# Changes to a helical minibinder at a loop-rich site on myoferlin

A tyrosine in a loop of human myoferlin, with a proline beside it, marked the site studied here. Nearby loops added isoleucines, another proline, a methionine, a second tyrosine and a lysine. The starting design was a 65-residue minibinder that faced this surface with two helices. All structures and binding effects described here were computed, and none was measured.

Target sequence: IDPFTADAGHTEFTDEVYQNESRYPGGDWKPAEDTYTDANGDKAASPSELTCPPGWEWEDDAWSYDINRAVDEKGWEYGITIPPDHKPKSWVAAEKMYHTHRRRRLVRKRKKDLTQTASSTAR

Starting binder: GMNLTIEELKVVQGALHRYLIDVYMEIDVETSPKRLRRLERLARAITSAQKKVDAEIERKKREQQ

The two are predicted to dock like this:
């Protein structure tokens, strides 16, 4: 899922970014070292730093949490990491005291800017 | 005190982290009040050790700058 790999013929796209928090087991949740990541857990830009690619404009006026997944009522899914690993192997919707990582998915739709033709090079 | 390298401290950090996860998994299913109190004391001790190890790693990182 690479938002910069253009799908020829597509006029809409949903961007995503994950918000990550971590804790010691039993502790309070705090922003993770890589607070924003892609779905693979690799560092990504924050929602406030993400700008529409050339030739696109935002369809949604804001980023929103995706709760239509196997997540809790606030959009969180939970896993276990052991430093220096930052990526859980699996995710569940029900928090346990031994979970040390949680993330939630933010989404925002964009559409092609009809005032710029598909023949324009990215600038 | 002890004079562990950053590499050795990271090993200790990982071991404590794994141990604490195991302890909380035991707490999650424990039905004996006496054993539960013992497990909770252990979890607190591990947590305290984790904080000290983390602080020592950060202190040594600053010494290297």
């Amino acid at each position: 899922i690479d938002p910069f790999t253009a799908d020829a013929g597509h006029t809409e796209f949903t961007d995503e970014v994950y918000q990550n928090e971590s804790r010691y087991p039993g502790g309070d949740w705090k922003p993770a070292e890589d607070t924003y990541t892609d779905a693979n857990g690799d560092k990504a830009a924050s929602p406030s730093e993400l700008t529409c690619p050339p030739g696109w404009e935002w369809e949604d006026d804001a980023w929103s949490y995706d709760i239509n997944r196997a997540v809790d009522e606030k959009g969180w899914e939970y896993g276990i990491t052991i430093p220096p690993d930052h990526k859980p192997k699996s995710w569940v919707a029900a928090e346990k005291m031994y979970h040390t990582h949680r993330r939630r998915r933010l989404v925002r739709k964009r559409k092609k800017d009809l005032t710029q033709t598909a023949s324009s090079t990215a600038r | 005190g002890m004079n562990l390298t950053i590499e050795e401290l990271k090993v200790v950090q990982g071991a404590l982290h794994r141990y604490l996860i195991d302890v909380y998994m035991e707490i999650d299913v424990e039905t004996s009040p006496k054993r539960l109190r013992r497990l909770e004391r252990l979890a607190r001790a591990i947590t305290s050790a984790q904080k000290k190890v983390d602080a020592e790693i950060e202190r040594k990182k600053r010494e290297q700058q």

Each mutant was compared with the reference, meaning the best design up to that point, which was initially the starting binder.

## I21K

Binder Ile21, in the first helix, lay against target Pro25 and Thr100. It seemed from the prediction that I21K, placed in the reference, was highly unfavorable to binding. No reliable bound arrangement emerged, probably because a charged amine suited this largely nonpolar patch poorly.

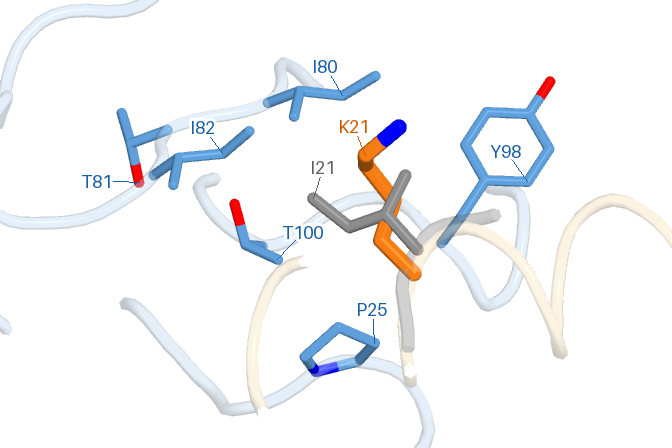
I21K near target Pro25, Ile82 and Thr100, with the old side chain gray, the new one orange and target residues blue. Here and below, any dashes link polar atoms that lie close in one sampled model; the text counts only contacts that most of the models share.

## L20K and D28E

In the first helix, binder Leu20 touched target Pro25, and binder Asp28 formed a salt bridge with target Lys96. The binder with L20K and D28E was a much weaker predicted hit than the reference. Lys20 still touched the proline and added a hydrogen bond to its backbone, while Glu28 kept the salt bridge. These contacts did not explain the drop.

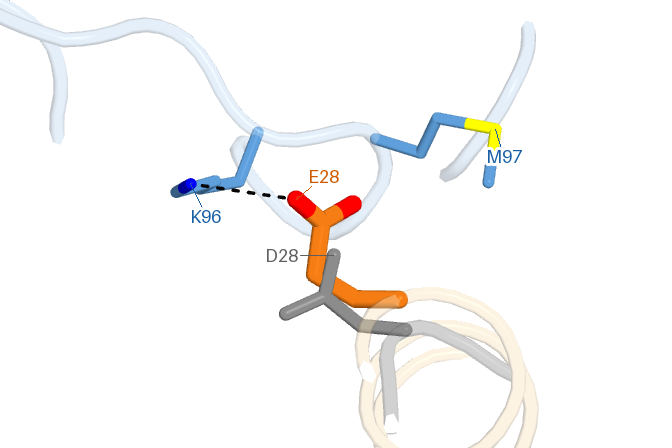
D28E beside target Lys96 and Met97.

## Y24L and D28M

The binder's own Tyr24, in the first helix, met target Pro25, Gly26, Met97 and Tyr98, while its Asp28 paired with target Lys96. Note on Y24L with D28M: predicted binding stayed put, and the reference was retained. The binder docked differently, however, with Leu24 on target Ile82 and Met28 on target Ile80 and Ile82. New greasy contacts may have offset those lost, so the tie said little about the original pose.

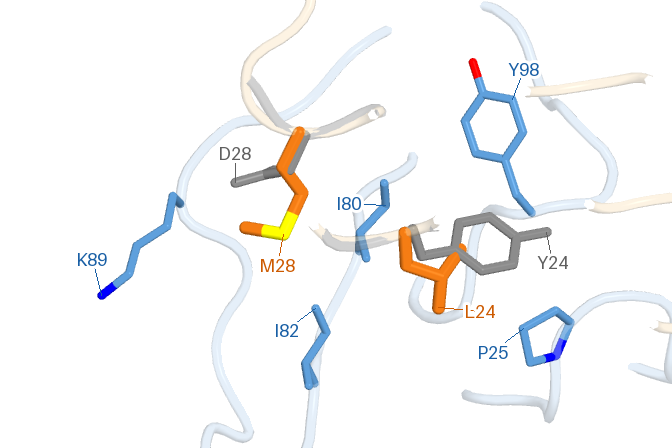
Y24L and D28M near target Ile80 and Ile82, with the old binder laid onto the new pose.

## D28G

This change removed the binder side chain that paired with target Lys96. D28G versus the reference: far weaker in the model. Gly28 made no lasting contact with the target. The missing salt bridge may have contributed, as may glycine's tendency to loosen a helix.

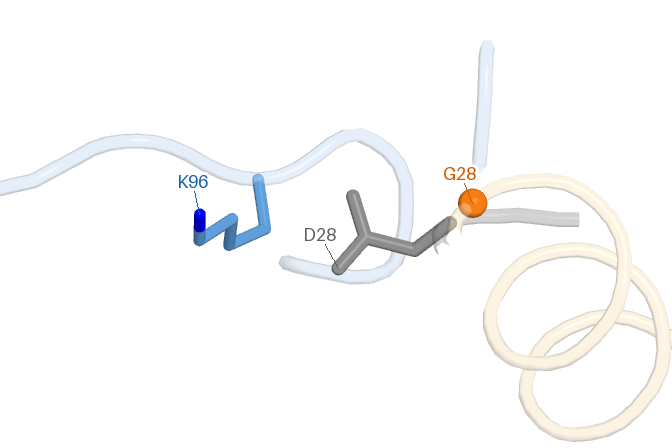
D28G opposite target Lys96.

## L20I

Binder Leu20, resting on target Pro25, was replaced by its isomer. The way I read the prediction, L20I was a loss for binding. Ile20 still met the proline, but binder Ile21 traded target Pro25 and Thr100 for Ile80, and binder His17 also lost Thr100. Binder Lys51 gained target Tyr24. The new shape apparently shifted how the helix sat.

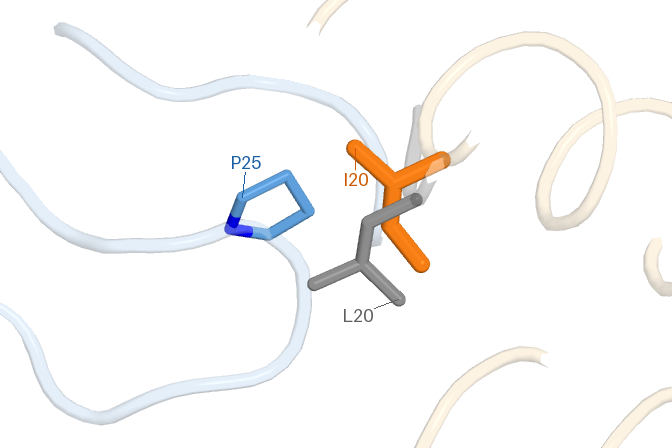
L20I beside target Pro25.

## L20F and I21E

Binder Leu20 and Ile21 both touched target Pro25, and Ile21 also reached target Thr100. L20F with I21E seemed strongly unfavorable to predicted binding. The model could not place this mutant with any certainty. A charge at position 21 was a plausible cause, as with lysine, although the bulky phenylalanine could also have interfered.

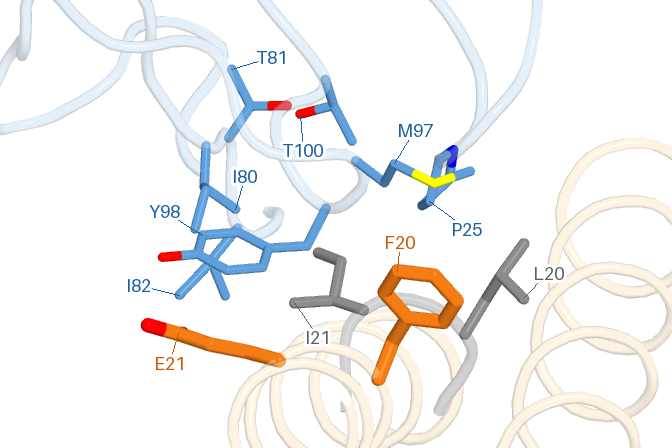
L20F and I21E near target Pro25, Ile82 and Thr100.

## H17Q and L20R

Binder His17, in the first helix, hydrogen-bonded to the backbone of target Thr81 and touched target Ile82, Pro83 and Thr100; binder Leu20 met target Pro25. The binder with H17Q and L20R was a weaker computed hit than the reference.

Gln17 kept the hydrogen bond and touched target Pro25, Ile82 and Pro83, while Arg20 bonded to the Pro25 backbone. Binder Gln13, Ile21 and Lys51 gained target Pro83, Ile80 and Tyr24, respectively. The extra contacts may not have repaid the cost of taking polar groups out of water.

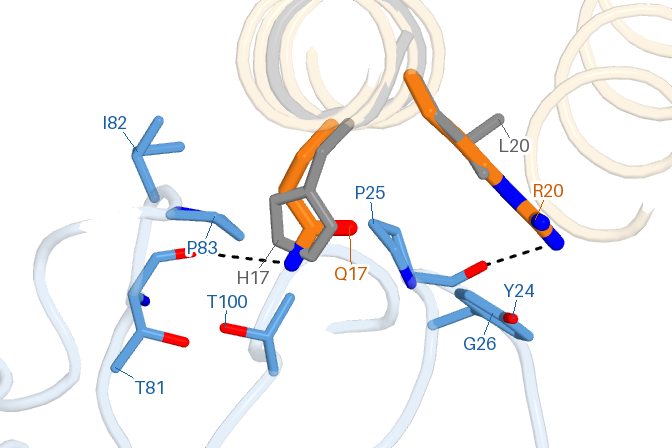
H17Q and L20R near target Pro25, Thr81, Ile82 and Pro83.

## H17M and Y19E

Binder His17 held the backbone of target Thr81 and lay against target Ile82, Pro83 and Thr100. Binder Tyr19, on the same helix, had no regular partner on the target. Note on H17M with Y19E: predicted binding went up, and this mutant became the reference.

Met17 gave up the hydrogen bond and settled against target Pro25, Ile82 and Pro83, while Glu19 stayed off the interface. Binder Gln13 gained target Pro83, binder Lys51 gained target Tyr24, and binder Ile21 left target Pro25. A flexible nonpolar chain plausibly suited the prolines and isoleucine, but neither change was tested alone.

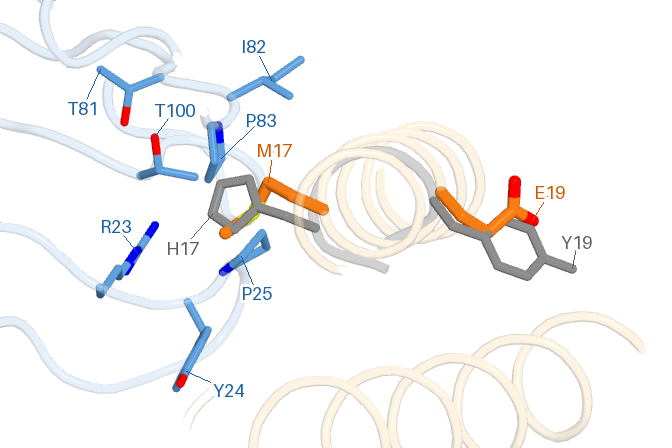
H17M and Y19E with target Pro25, Thr81, Ile82 and Pro83.

## G14K and Y24N

Binder Gly14, in the first helix, only grazed target Ile82 and Pro83, whereas binder Tyr24 spanned target Pro25, Gly26, Met97 and Tyr98. G14K with Y24N versus the reference: much weaker, as modelled. Lys14 reached target Pro83, and Asn24 kept the tyrosine's partners except Gly26. A small amide probably covered this surface less well than a ring, though the lysine may have shared the blame.

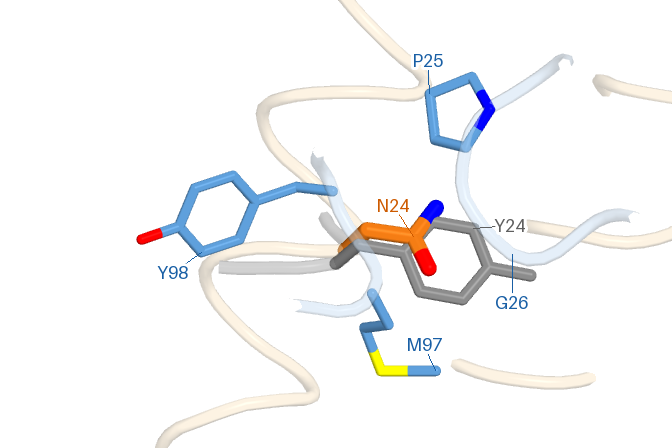
Y24N among target Pro25, Gly26, Met97 and Tyr98.

## L20V

Binder Leu20, against target Pro25, was shortened by one carbon. As I saw it, L20V was a predicted gain for binding, and it was carried forward into the reference. Valine kept the proline contact, while target Thr100 passed from binder Ile21 to binder Met17. Since isoleucine had fared worse, albeit in the earlier background, smaller size seemed a likelier explanation than branching near the backbone.

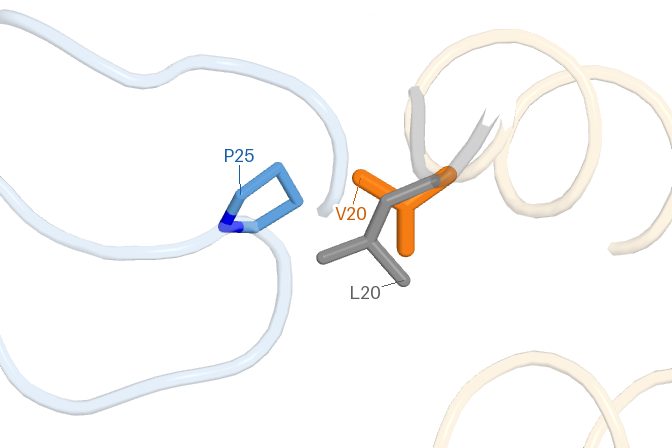
L20V against target Pro25.

## Q13V

Binder Gln13, in the first helix, touched target Pro83. Placed in the reference, Q13V seemed unfavorable to computed binding. Valine touched the same proline, so the contacts offered no clear reason. Its weaker preference for a helix was one possibility.

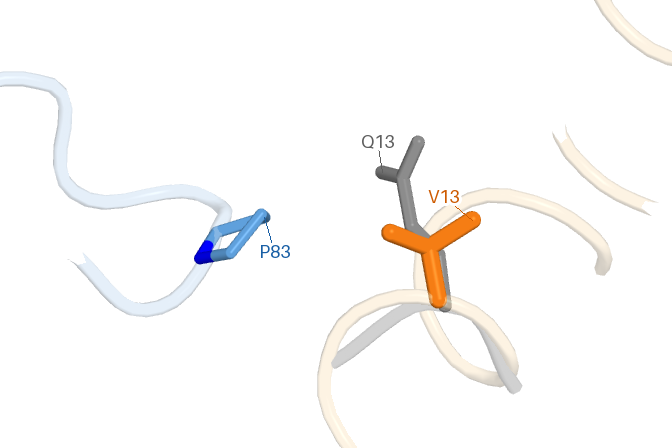
Q13V next to target Pro83.

## K51E and D54N

Binder Lys51 and Asp54, in the second helix, both lay against target Tyr24, and Asp54 hydrogen-bonded to it. The binder with K51E and D54N was predicted to be a far weaker hit than the reference. Glu51 stayed on the tyrosine, but Asn54 lost the hydrogen bond and only brushed it. A carboxylate generally accepts a hydrogen bond more strongly than an amide, which may have mattered alongside the charge reversal at position 51.

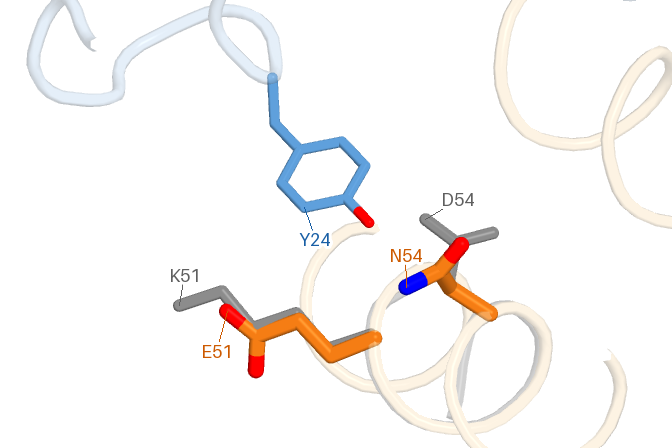
K51E and D54N around target Tyr24.

## Q50E

Binder Gln50, also in the second helix, rested against target Tyr24. Note on Q50E: modelled binding went down sharply. Glu50 kept that contact, but the first helix shifted its grip. Binder Met17 and Val20 gained target Tyr24 and binder Ile21 regained target Pro25, while Met17 lost target Ile82 and Pro83 and binder Gln13 also lost Pro83. An added negative charge near binder Asp54 may have unsettled the arrangement.

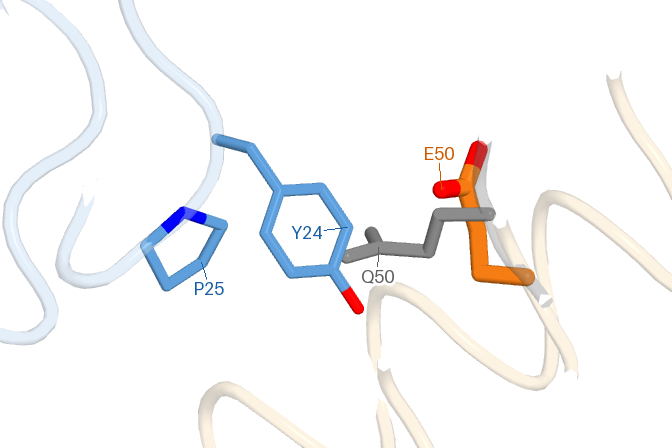
Q50E near target Tyr24 and Pro25.

## Y24F and D28E

Binder Tyr24 covered target Pro25, Gly26, Met97 and Tyr98, and binder Asp28 paired with target Lys96. Y24F with D28E versus the reference: about equivalent in the prediction, so neither change was adopted. Phe24 preserved all the tyrosine's contacts, suggesting that the ring mattered more than the hydroxyl. Glu28 exchanged the salt bridge for contact with target Tyr98, so that charge pair appeared dispensable here.

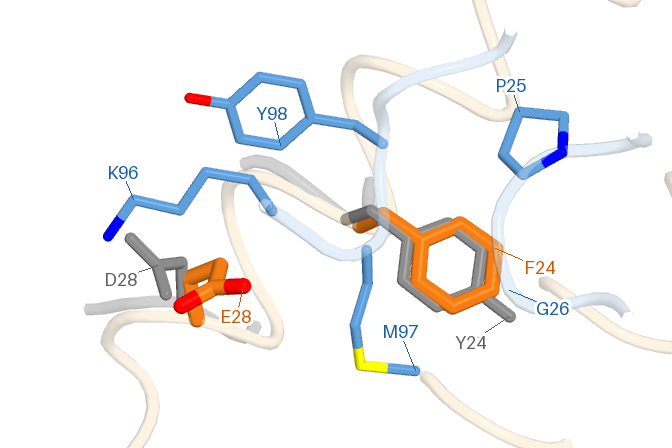
Y24F and D28E near target Pro25, Lys96, Met97 and Tyr98.

## I21A

In the current reference, binder Ile21 leaned on target Ile82. To my eye, I21A was a large predicted loss for binding. Alanine only skimmed target Ile80 and Tyr98. Binder Tyr24 also lost target Gly26, and binder Asp28 lost its salt bridge to target Lys96. The isoleucine's bulk probably helped seat the following turns of the helix.

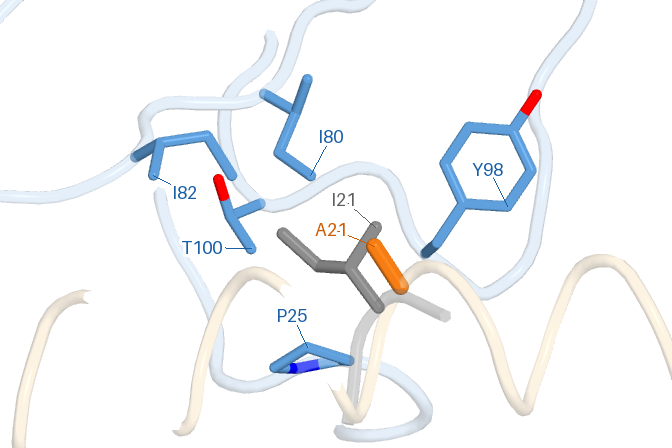
I21A near target Ile80, Ile82 and Tyr98.

## T47V

Binder Thr47, in the second helix, made only glancing contact with target Tyr24 and Pro25. It seemed that T47V, placed in the reference, was unfavorable to predicted binding. Valine engaged both residues more fully, but binder Tyr24 lost target Gly26. Closer packing in one spot may have disturbed the fit in another.

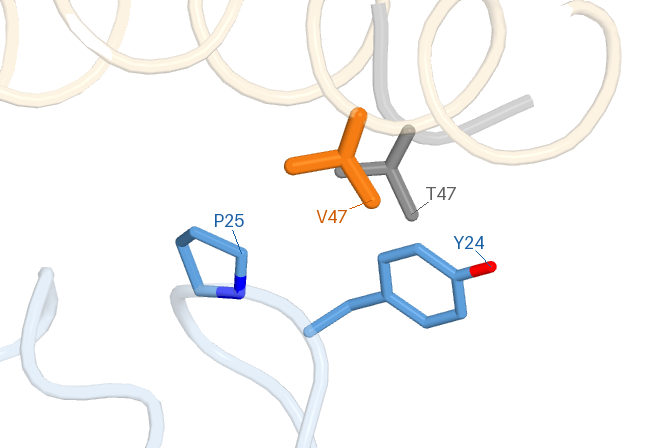
T47V beside target Tyr24 and Pro25.

## M17L and I21L

Binder Met17 touched target Pro25, Ile82, Pro83 and Thr100, and binder Ile21 touched target Ile82. The binder with M17L and I21L was a much weaker modelled hit than the reference. Leu17 made only faint contacts, and Leu21 moved to target Ile80 and Tyr98. Binder Gln13 lost target Pro83, and binder Arg18 lost target Ile82. Both replacements were nonpolar, so shape was the likely problem.

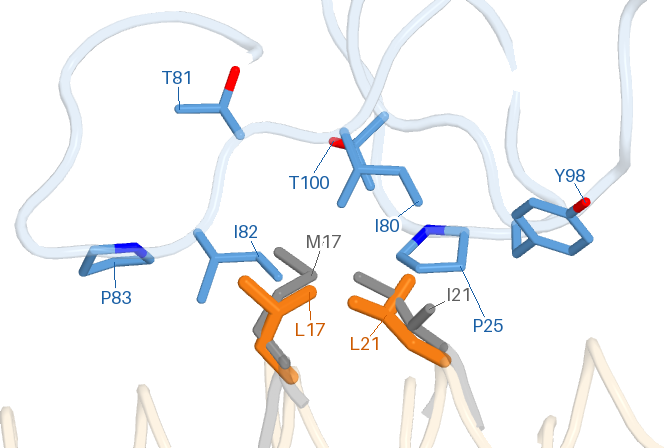
M17L and I21L near target Ile80, Ile82, Pro83 and Tyr98.

## M17L and K51R

Binder Met17 spanned target Pro25, Ile82, Pro83 and Thr100, while binder Lys51 lay on target Tyr24. Note on M17L with K51R: computed binding went down. Leu17 met target Tyr24, Pro25 and Ile82, and Arg51 had no persistent partner. Binder Ile21 and Asp28 gained target Thr100 and Tyr98, respectively, but binder Gln13 again lost target Pro83. Both Leu17 mutants thus loosened the hold on that proline, hinting that methionine's reach was useful, though neither isolated the change.

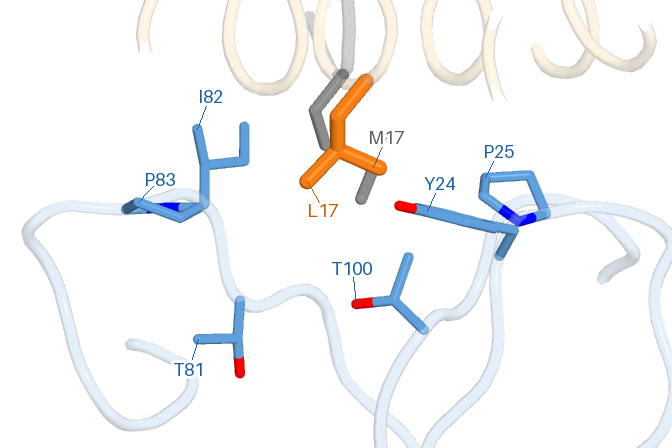
M17L near target Tyr24, Pro25, Ile82 and Pro83.

## Y24N and M25Q

Binder Tyr24 met target Pro25, Gly26, Met97 and Tyr98, and its neighbor Met25 also touched target Tyr98. Y24N with M25Q versus the reference: predicted to be far weaker. Asn24 again missed target Gly26, Gln25 stayed on target Tyr98, and binder Asp28 lost its salt bridge. This second large drop with asparagine pointed toward the missing ring, although a companion change was present each time.

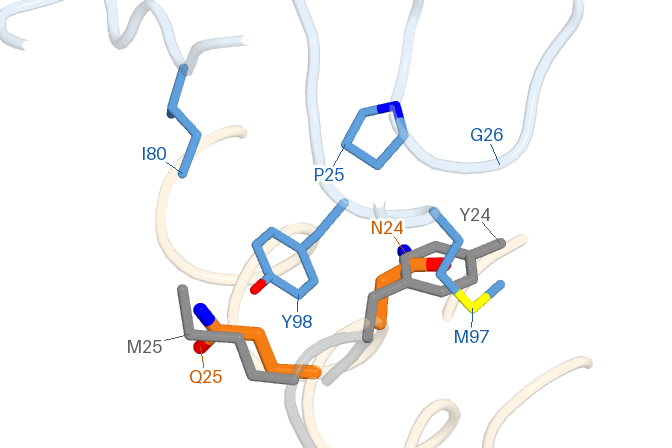
Y24N and M25Q near target Pro25, Gly26, Met97 and Tyr98.

## The final design

The best design carried H17M, Y19E and L20V. It was predicted to bind far better than the starting binder, and its interface was modelled with confidence.

Final binder: GMNLTIEELKVVQGALMREVIDVYMEIDVETSPKRLRRLERLARAITSAQKKVDAEIERKKREQQ

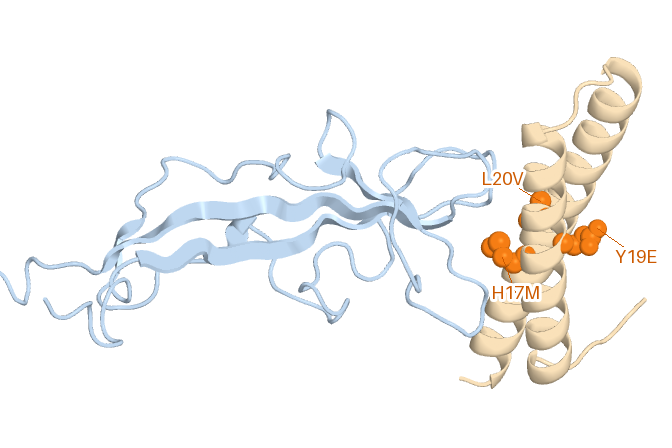
The final complex, with the target pale blue, the binder pale orange and the side chains that differ from the start as orange spheres.

## What this target wanted from a binder

On the binder's first helix, the predictions favored nonpolar side chains of particular shapes. These were methionine at 17 across target Pro25, Ile82, Pro83 and Thr100, a compact valine at 20 on target Pro25, and isoleucine at 21 against target Ile82. In this pose they favored an aromatic ring at binder position 24, over target Pro25, Gly26, Met97 and Tyr98. Binder Gln13, Arg18 and Met25 lined the edges. Binder Asp28 paired with target Lys96, although that salt bridge could be traded for other contacts.

On the second helix, the predictions favored keeping Gln50, Lys51 and Asp54 around target Tyr24, with the aspartate supplying a hydrogen bond.

The single changes to avoid in the binder were lysine or alanine at 21, isoleucine at 20, glycine at 28, glutamate at 50, and valine at 13 or 47. Paired changes also cast doubt on leucine at 17, long charged chains at 20, glutamate or leucine at 21, and asparagine at 24. Overall, the predictions favored a close nonpolar fit against the target's loops over added hydrogen bonds to their backbone.